# Nanobody edits against a DUF721 domain-containing protein

Target, a DUF721 domain-containing protein from the Parcubacteria group: MDGIGKYLKRFKTLSNPQKTVAEELNAVLKEKGIPEVKLSFRDGVVYLKTHSVIKSEILLNQENILLSLNSRLEKRDIRVTRIV

Starting nanobody, numbered sequentially along the chain: QVQLQESGGGLVQAGGSLRLSCAASGSISSLNRMGWYRQAPGKQRELVAHSWLGGIIAYADSVKGRFTISRDNAKNTVYLQMNSLKPEDTAVYYCNARRIIGSLSALEYWGQGTQVTVSS

In silico complex, binder last:
Amino acid sequence: MDGIGKYLKRFKTLSNPQKTVAEELNAVLKEKGIPEVKLSFRDGVVYLKTHSVIKSEILLNQENILLSLNSRLEKRDIRVTRIV
Amino acid sequence: QVQLQESGGGLVQAGGSLRLSCAASGSISSLNRMGWYRQAPGKQRELVAHSWLGGIIAYADSVKGRFTISRDNAKNTVYLQMNSLKPEDTAVYYCNARRIIGSLSALEYWGQGTQVTVSS
């Protein structure tokens, strides 16, 4: 039954967006030579939990990081609007 | 203004070691990030290592375990110790530094580069 399988798949995706955002953000950061960070994700906003010097680097480059991140998240129906 | 001068490049056989130095014309304690990049003929410049204020370090996967970046604030110098060198490490190595001057602004400095050639 395609409907039941589709429902379960969508439900799983909605239950763990924080893991997906963290994985994709850290993939983008690795490409830029930035160490892995911890974060939380709520209401389209990433809240960085990292050393202040790394946070400053990410925020300085936020526009490019968000473009790359949202490109990776496009097929997951997730959008990040801001990193703080 | 900060000027960066690399030294320590040269010809070395595979398996050998070299230590690169990058002397800065001013205090490196004001530089948010220093690092090493390299560029082989026909390739794009690539990250080798970053050293951030606060003792945070990142390496490219291709050099982890073989290369070590360090700072000496008293000498205003950043080092790259390169061990177990391979022919694919052959490149011009550039010192780079970044100073954050505002929430959206940074100054970036580059050295002239030093050639490293690893023969088999």
């Amino acid at each position: 039954m395609d409907g039941i399988g589709k429902y379960l798949k969508r439900f799983k995706t909605l239950s763990n967006p924080q893991k997906t955002v963290a994985e994709e953000l850290n993939a983008v950061l690795k490409e830029k030579g930035i160490p892995e960070v911890k974060l939380s994700f709520r209401d389209g906003v990433v809240y960085l939990k990292t050393h202040s010097v790394i946070k400053s680097e990410i925020l300085l480059n936020q526009e490019n990081i968000l473009l790359s991140l949202n490109s990776r998240l496009e097929k997951r129906d997730i959008r990040v609007t801001r990193i703080v | 203004q900060v000027q960066l001068q690399e030294s320590g490049g040269g010809l070395v056989q595979a398996g050998g070691s070299l230590r690169l130095s990058c002397a800065a014309s001013g205090s490196i304690s004001s530089l948010n990030r220093m690092g090493w990049y390299r560029q082989a003929p026909g390739k794009q410049r690539e990250l080798v290592a970053h050293s951030w204020l606060g003792g945070i370090i990142a390496y490219a996967d291709s050099v982890k375990g073989r290369f070590t970046i360090s700072r000496d604030n008293a000498k205003n110098t950043v080092y790259l110790q390169m061990n177990s060198l391979k022919p694919e490490d052959t490149a011009v190595y550039y010192c780079n530094a970044r100073r954050i001057i505002g929430s959206l602004s940074a100054l970036e400095y580059w050295g002239q580069g030093t050639q490293v050639t690893v023969s088999s």

All structures and binding changes here are computed predictions, not measurements.

## The CDR2 face and its surroundings

Trial 1. Binder I56, in CDR2, lies against target P35, H51 and I54. What does I56F do?

Prediction: Computed binding is about level, and the starting design remains the current lead. F56 keeps target H51 and I54 but loses P35, while binder A58 picks up target G33. The larger ring seems to trade contacts without a net gain.

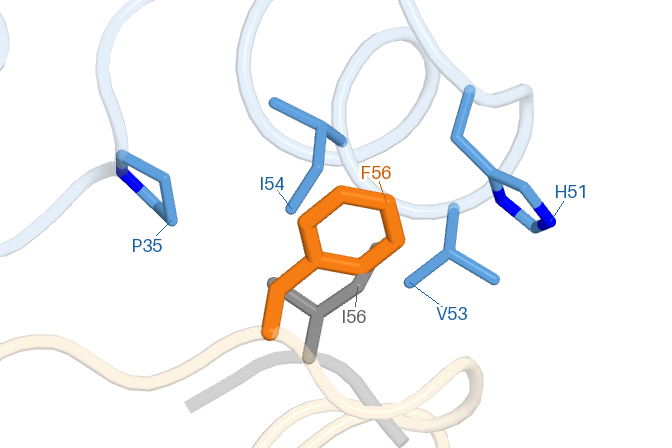
Binder edit I56F beside target P35, H51, V53 and I54, with the old side chain gray, the new one orange and target residues blue. Throughout, dashed lines are the polar contacts of just the one model drawn; the text goes by what most predictions agree on, which may be fewer bonds.

Trial 2. Binder A58, also in CDR2, touches target P35. How does A58W fare?

Prediction: It ranks better and becomes the current lead. W58 spreads across target K30 and the loop residues G33, I34 and P35. Its broad indole ring probably buries surface that a methyl group cannot reach.

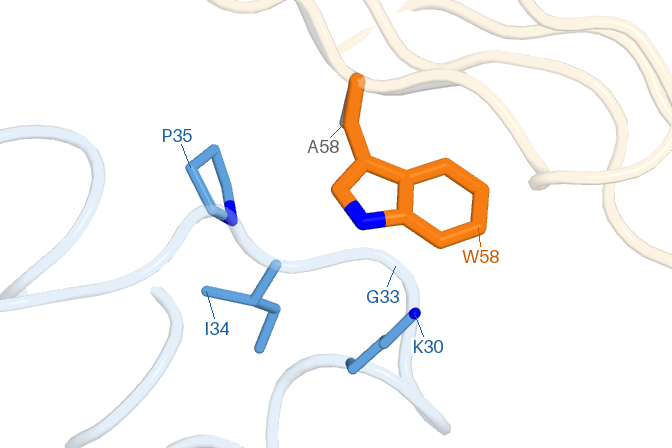
Binder edit A58W with target K30, G33, I34 and P35.

Trial 3. Binder N32, in CDR1, only grazes target V53, while binder I56 rests on target P35, H51 and I54. What follows from N32E/I56N?

Prediction: The pair is predicted to weaken binding and is dropped. E32 now presses against target V53, and N56 keeps P35 and I54 but loses H51. Both put polar groups against nonpolar surface, a plausible cost, though neither edit is isolated.

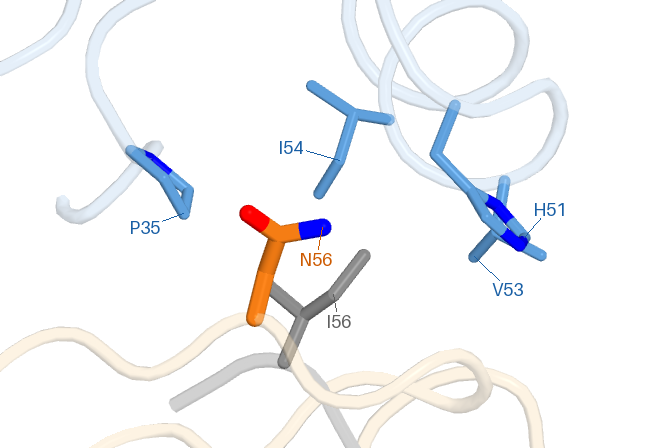
Binder edit I56N with target P35, H51, V53 and I54.

Trial 4. Binder H50, in CDR2, lies against target G33 and hydrogen-bonds to its backbone. Binder R98, in CDR3, packs against target E57 and forms a salt bridge with it. What is the effect of H50R/R98A?

Prediction: Computed binding goes up, and both edits enter the current lead. R50 hydrogen-bonds to the backbone of target K32 and G33, while A98 has no stable contact. Binder R33 and I100 now pack against target E57, and binder W52 hydrogen-bonds to it while losing target I34. Arginine's reach and hydrogen-bond donors may suit the loop's backbone, but the gain belongs to the pair.

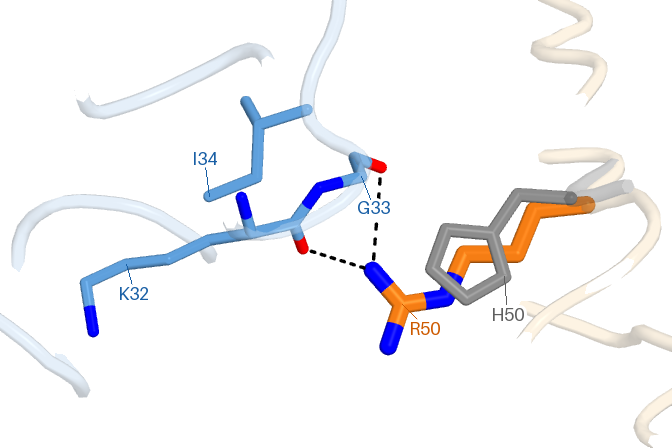
Binder edit H50R with target K32, G33 and I34.

Trial 5. Binder R50 holds the backbone of target K32 and G33, and binder L53, in CDR2, just brushes target H51 and V53. Where does R50G/L53R rank?

Prediction: It ranks far worse and is set aside. No reliable binding arrangement emerges, so new contacts cannot be read. Glycine cannot supply arginine's side-chain hydrogen bonds, though the added charge at binder position 53 may also contribute.

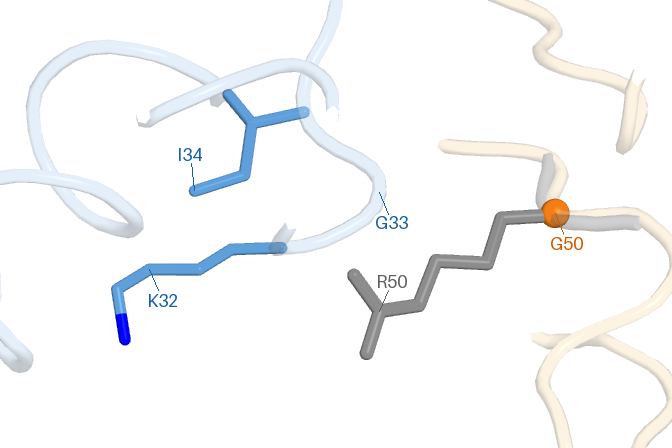
Binder edit R50G, overlaid on the earlier design's pose, with target K32, G33 and I34.

## Target E57 and the loop around target G33

Trial 6. Binder R33, in CDR1, lies along target E57 and makes a salt bridge to it. What happens with R33H?

Prediction: The predicted effect is strongly negative, so R33 stays. H33 hardly reaches target E57. Binder W52 loses its hydrogen bond to that glutamate, binder I100 no longer packs against it, and binder S103 leaves target L59. Histidine, shorter and mostly neutral, apparently cannot replace a salt bridge that also steadies nearby contacts.

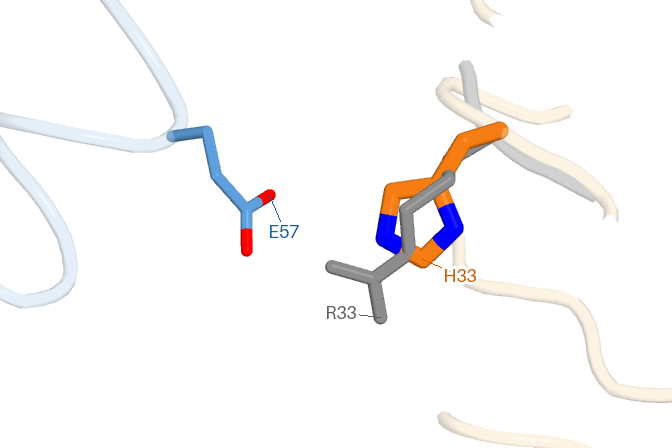
Binder edit R33H with target E57.

Trial 7. In the current lead, binder W58 covers target G33, I34 and P35. How does W58R change things?

Prediction: Computed binding goes down sharply, and the edit is discarded. The complex cannot be modelled with confidence. Arginine is large but flexible and charged, so it is probably a poor substitute for a broad ring on this uncharged stretch of loop.

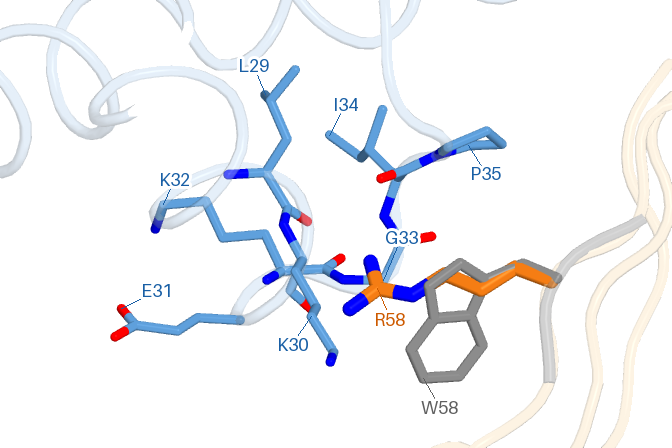
Binder edit W58R, overlaid on the earlier design's pose, with target L29 through P35.

Trial 8. Binder R50 hydrogen-bonds to the backbone of target K32 and G33. What does R50L do?

Prediction: It is predicted to destabilize the complex greatly and is not kept. The nanobody docks differently, with L50 against target V53 and E57. Leucine's side chain cannot donate hydrogen bonds, so an anchor for the earlier orientation is probably missing.

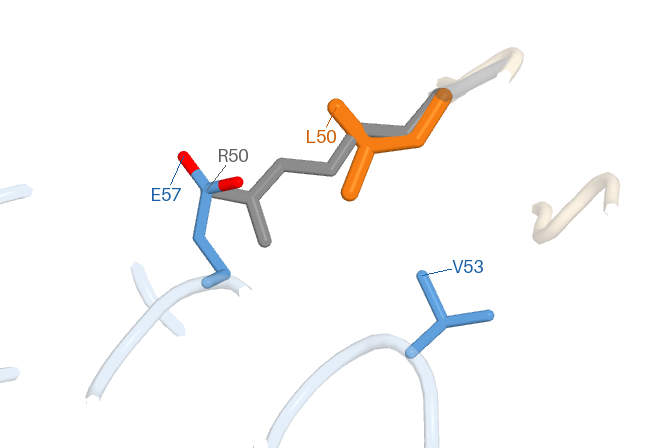
Binder edit R50L, with the old binder overlaid on the new pose, beside target V53 and E57.

Trial 9. Starting again from binder R50 and its bonds to the backbone of target K32 and G33, what is the effect of R50T?

Prediction: This variant ranks far worse, and R50 stays. T50 makes no lasting target contact. Binder L53 gains target V53, but at target E57 the packing by binder R33 and I100 and the hydrogen bond from binder W52 disappear. Threonine is polar but likely too short. Histidine and arginine both reach the backbone, suggesting that this position needs length as well as a donor.

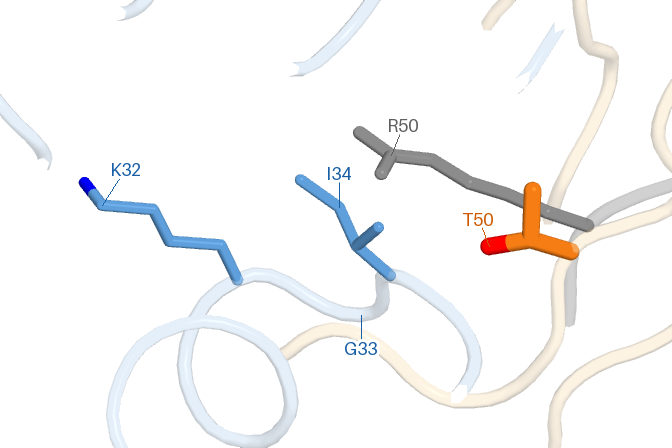
Binder edit R50T with target K32, G33 and I34.

Trial 10. Binder N32 sits at the fringe of target V53, and binder W58 lies over target G33, I34 and P35. How does N32V/W58H fare?

Prediction: The pair is predicted to weaken binding severely, leaving the current lead unchanged. Its placement on the target is uncertain. Histidine's smaller, more polar ring may cover the loop poorly, although a cost from N32V cannot be excluded.

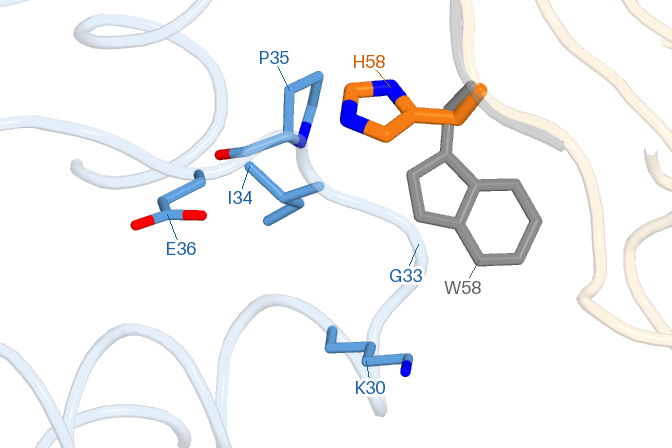
Binder edit W58H, overlaid on the earlier design's pose, with target K30, G33, I34, P35 and E36.

Trial 11. Binder W58 rests on target G33, I34 and P35, and binder S103, in CDR3, touches target L59. What comes of W58S/S103G?

Prediction: Computed binding goes down steeply, and neither edit is kept. S58 hydrogen-bonds to the backbone of target G33 and touches P35 but loses I34, while G103 has no persistent contact. The new bond probably fails to repay the lost ring surface, and glycine may also loosen CDR3.

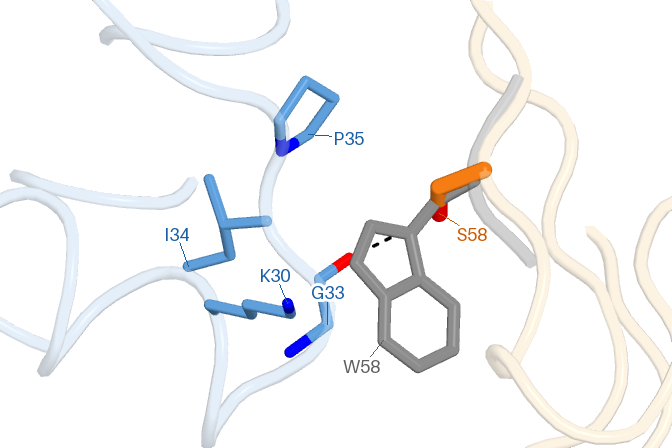
Binder edit W58S with target K30, G33, I34 and P35.

## The target helix and the neighbouring binder loops

Trial 12. Binder W52, in CDR2, contacts target P35, V53 and I54 and hydrogen-bonds to E57. Binder I100, in CDR3, lies against target S56, E57 and L60. What does W52F/I100H do?

Prediction: It is predicted to stabilize the complex and becomes the current lead. F52 keeps the nonpolar contacts and packs against target E57 instead of bonding to it. H100 keeps isoleucine's contacts and adds hydrogen bonds to target S56 and E57. Binder R33 stops packing against E57, and binder S103 leaves target L59. Histidine may suit this partly polar helix face, taking over the bond that phenylalanine cannot make, but the edits are not separated.

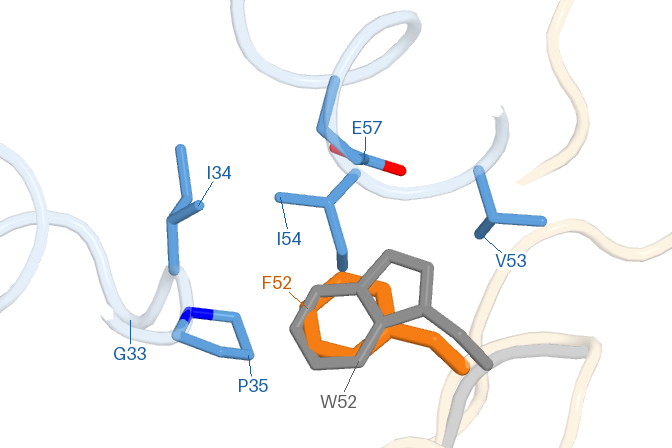
Binder edit W52F with target G33, I34, P35, V53, I54 and E57.

Trial 13. Binder A98 makes no consistent contact with the target. What is the effect of A98R, which returns the starting residue?

Prediction: The predicted effect is positive, and R98 joins the current lead. It forms a salt bridge with target E57, which seems to outweigh binder F52 losing target V53 and binder H100 losing its hydrogen bond to target S56. This suggests that trial 4 gained through H50R rather than R98A, although the surrounding residues have since changed.

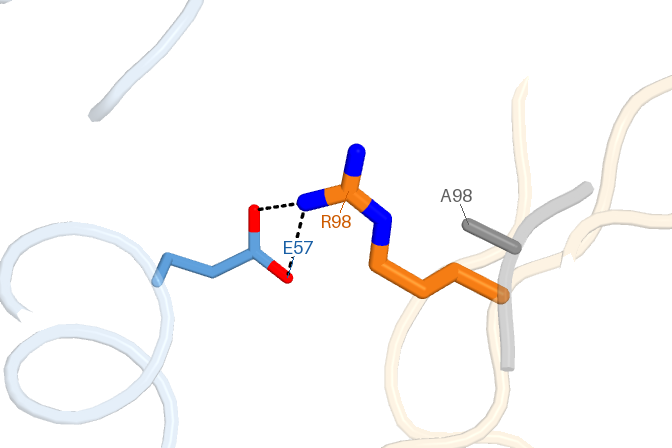
Binder edit A98R with target E57.

Trial 14. Binder N32 still only skims target V53. How does N32A rank?

Prediction: It ranks about the same, and the current lead keeps N32. A32 is just as marginal to target V53, so the asparagine's amide probably contributes little.

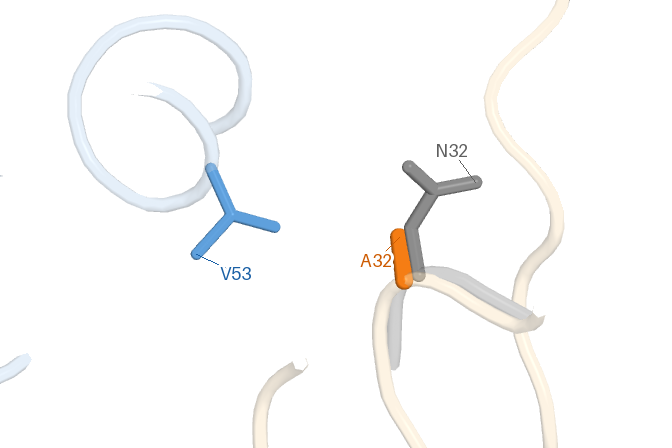
Binder edit N32A with target V53.

Trial 15. Binder W58 still covers target G33, I34 and P35, while binder S103 now just grazes target L60. What does W58S/S103G do in this background?

Prediction: It is predicted to weaken binding greatly and is dropped again. S58 bonds to the backbone of target G33 and touches P35, G103 has no stable contact, and binder L104 gains target L59. Since S103 had little contact to lose, the missing tryptophan is the likelier cause, though an effect of glycine on CDR3 remains possible.

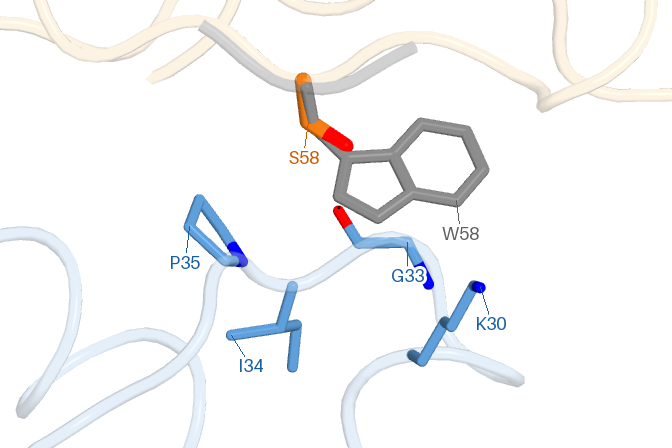
Binder edit W58S with target K30, G33, I34 and P35.

Trial 16. Binder F52 sits against target P35, I54 and E57, and binder W58 against target G33, I34 and P35. What follows from F52Q/W58K?

Prediction: The variant ranks far worse and is not carried forward. No dependable docking is found. Replacing both rings with flexible polar or charged chains probably strips the nonpolar cover from around target P35, though each edit's share is unknown.

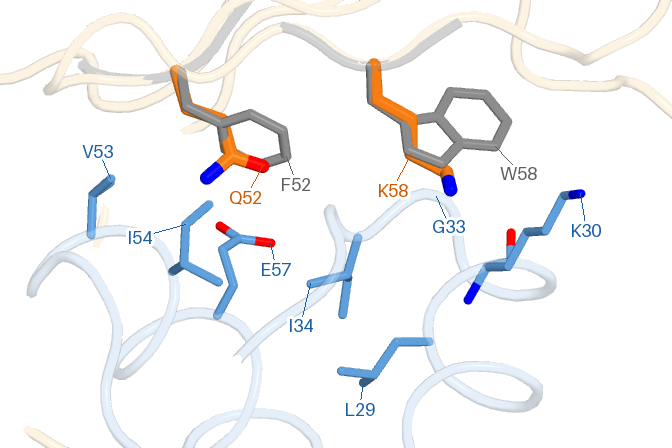
Binder edits F52Q/W58K, overlaid on the earlier design's pose, with target L29, K30, G33, I34, V53, I54 and E57.

## What this target wants

The best design comes from trial 13 and carries H50R/W52F/A58W/I100H relative to the start. It ranks far better than the starting nanobody, and its predicted interface is confident.

Its sequence: QVQLQESGGGLVQAGGSLRLSCAASGSISSLNRMGWYRQAPGKQRELVARSFLGGIIWYADSVKGRFTISRDNAKNTVYLQMNSLKPEDTAVYYCNARRHIGSLSALEYWGQGTQVTVSS

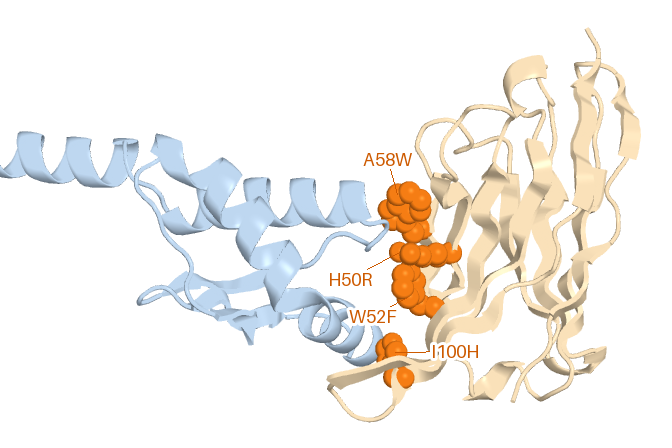
The whole final complex, with the target pale blue, the binder pale orange and side chains that differ from the start as orange spheres.

At the target's loop, the predictions favor a long hydrogen-bond donor at binder position 50, with arginine reaching the backbone of target K32 and G33, and a broad tryptophan ring at binder 58 over target G33, I34 and P35. Nonpolar side chains suit the adjoining patch around target P35 and I54: an aromatic ring at binder 52, and isoleucine or phenylalanine at binder 56.

On the helix, they favor surrounding target E57 with salt bridges from binder R33 and R98 and a hydrogen bond from binder H100, which also lies against target S56 and L60. The gain from H100 is seen only together with F52. Binder framework residue D61 pairs with target K30, though no trial tests it, and binder 32 accepts asparagine or alanine about equally.

The predictions argue against shortening binder R33, placing a short or purely nonpolar side chain at binder 50, or exchanging binder W58 for something small or charged. Polar replacements at binder 52 and 56 also look unfavorable, though they appear only alongside other edits.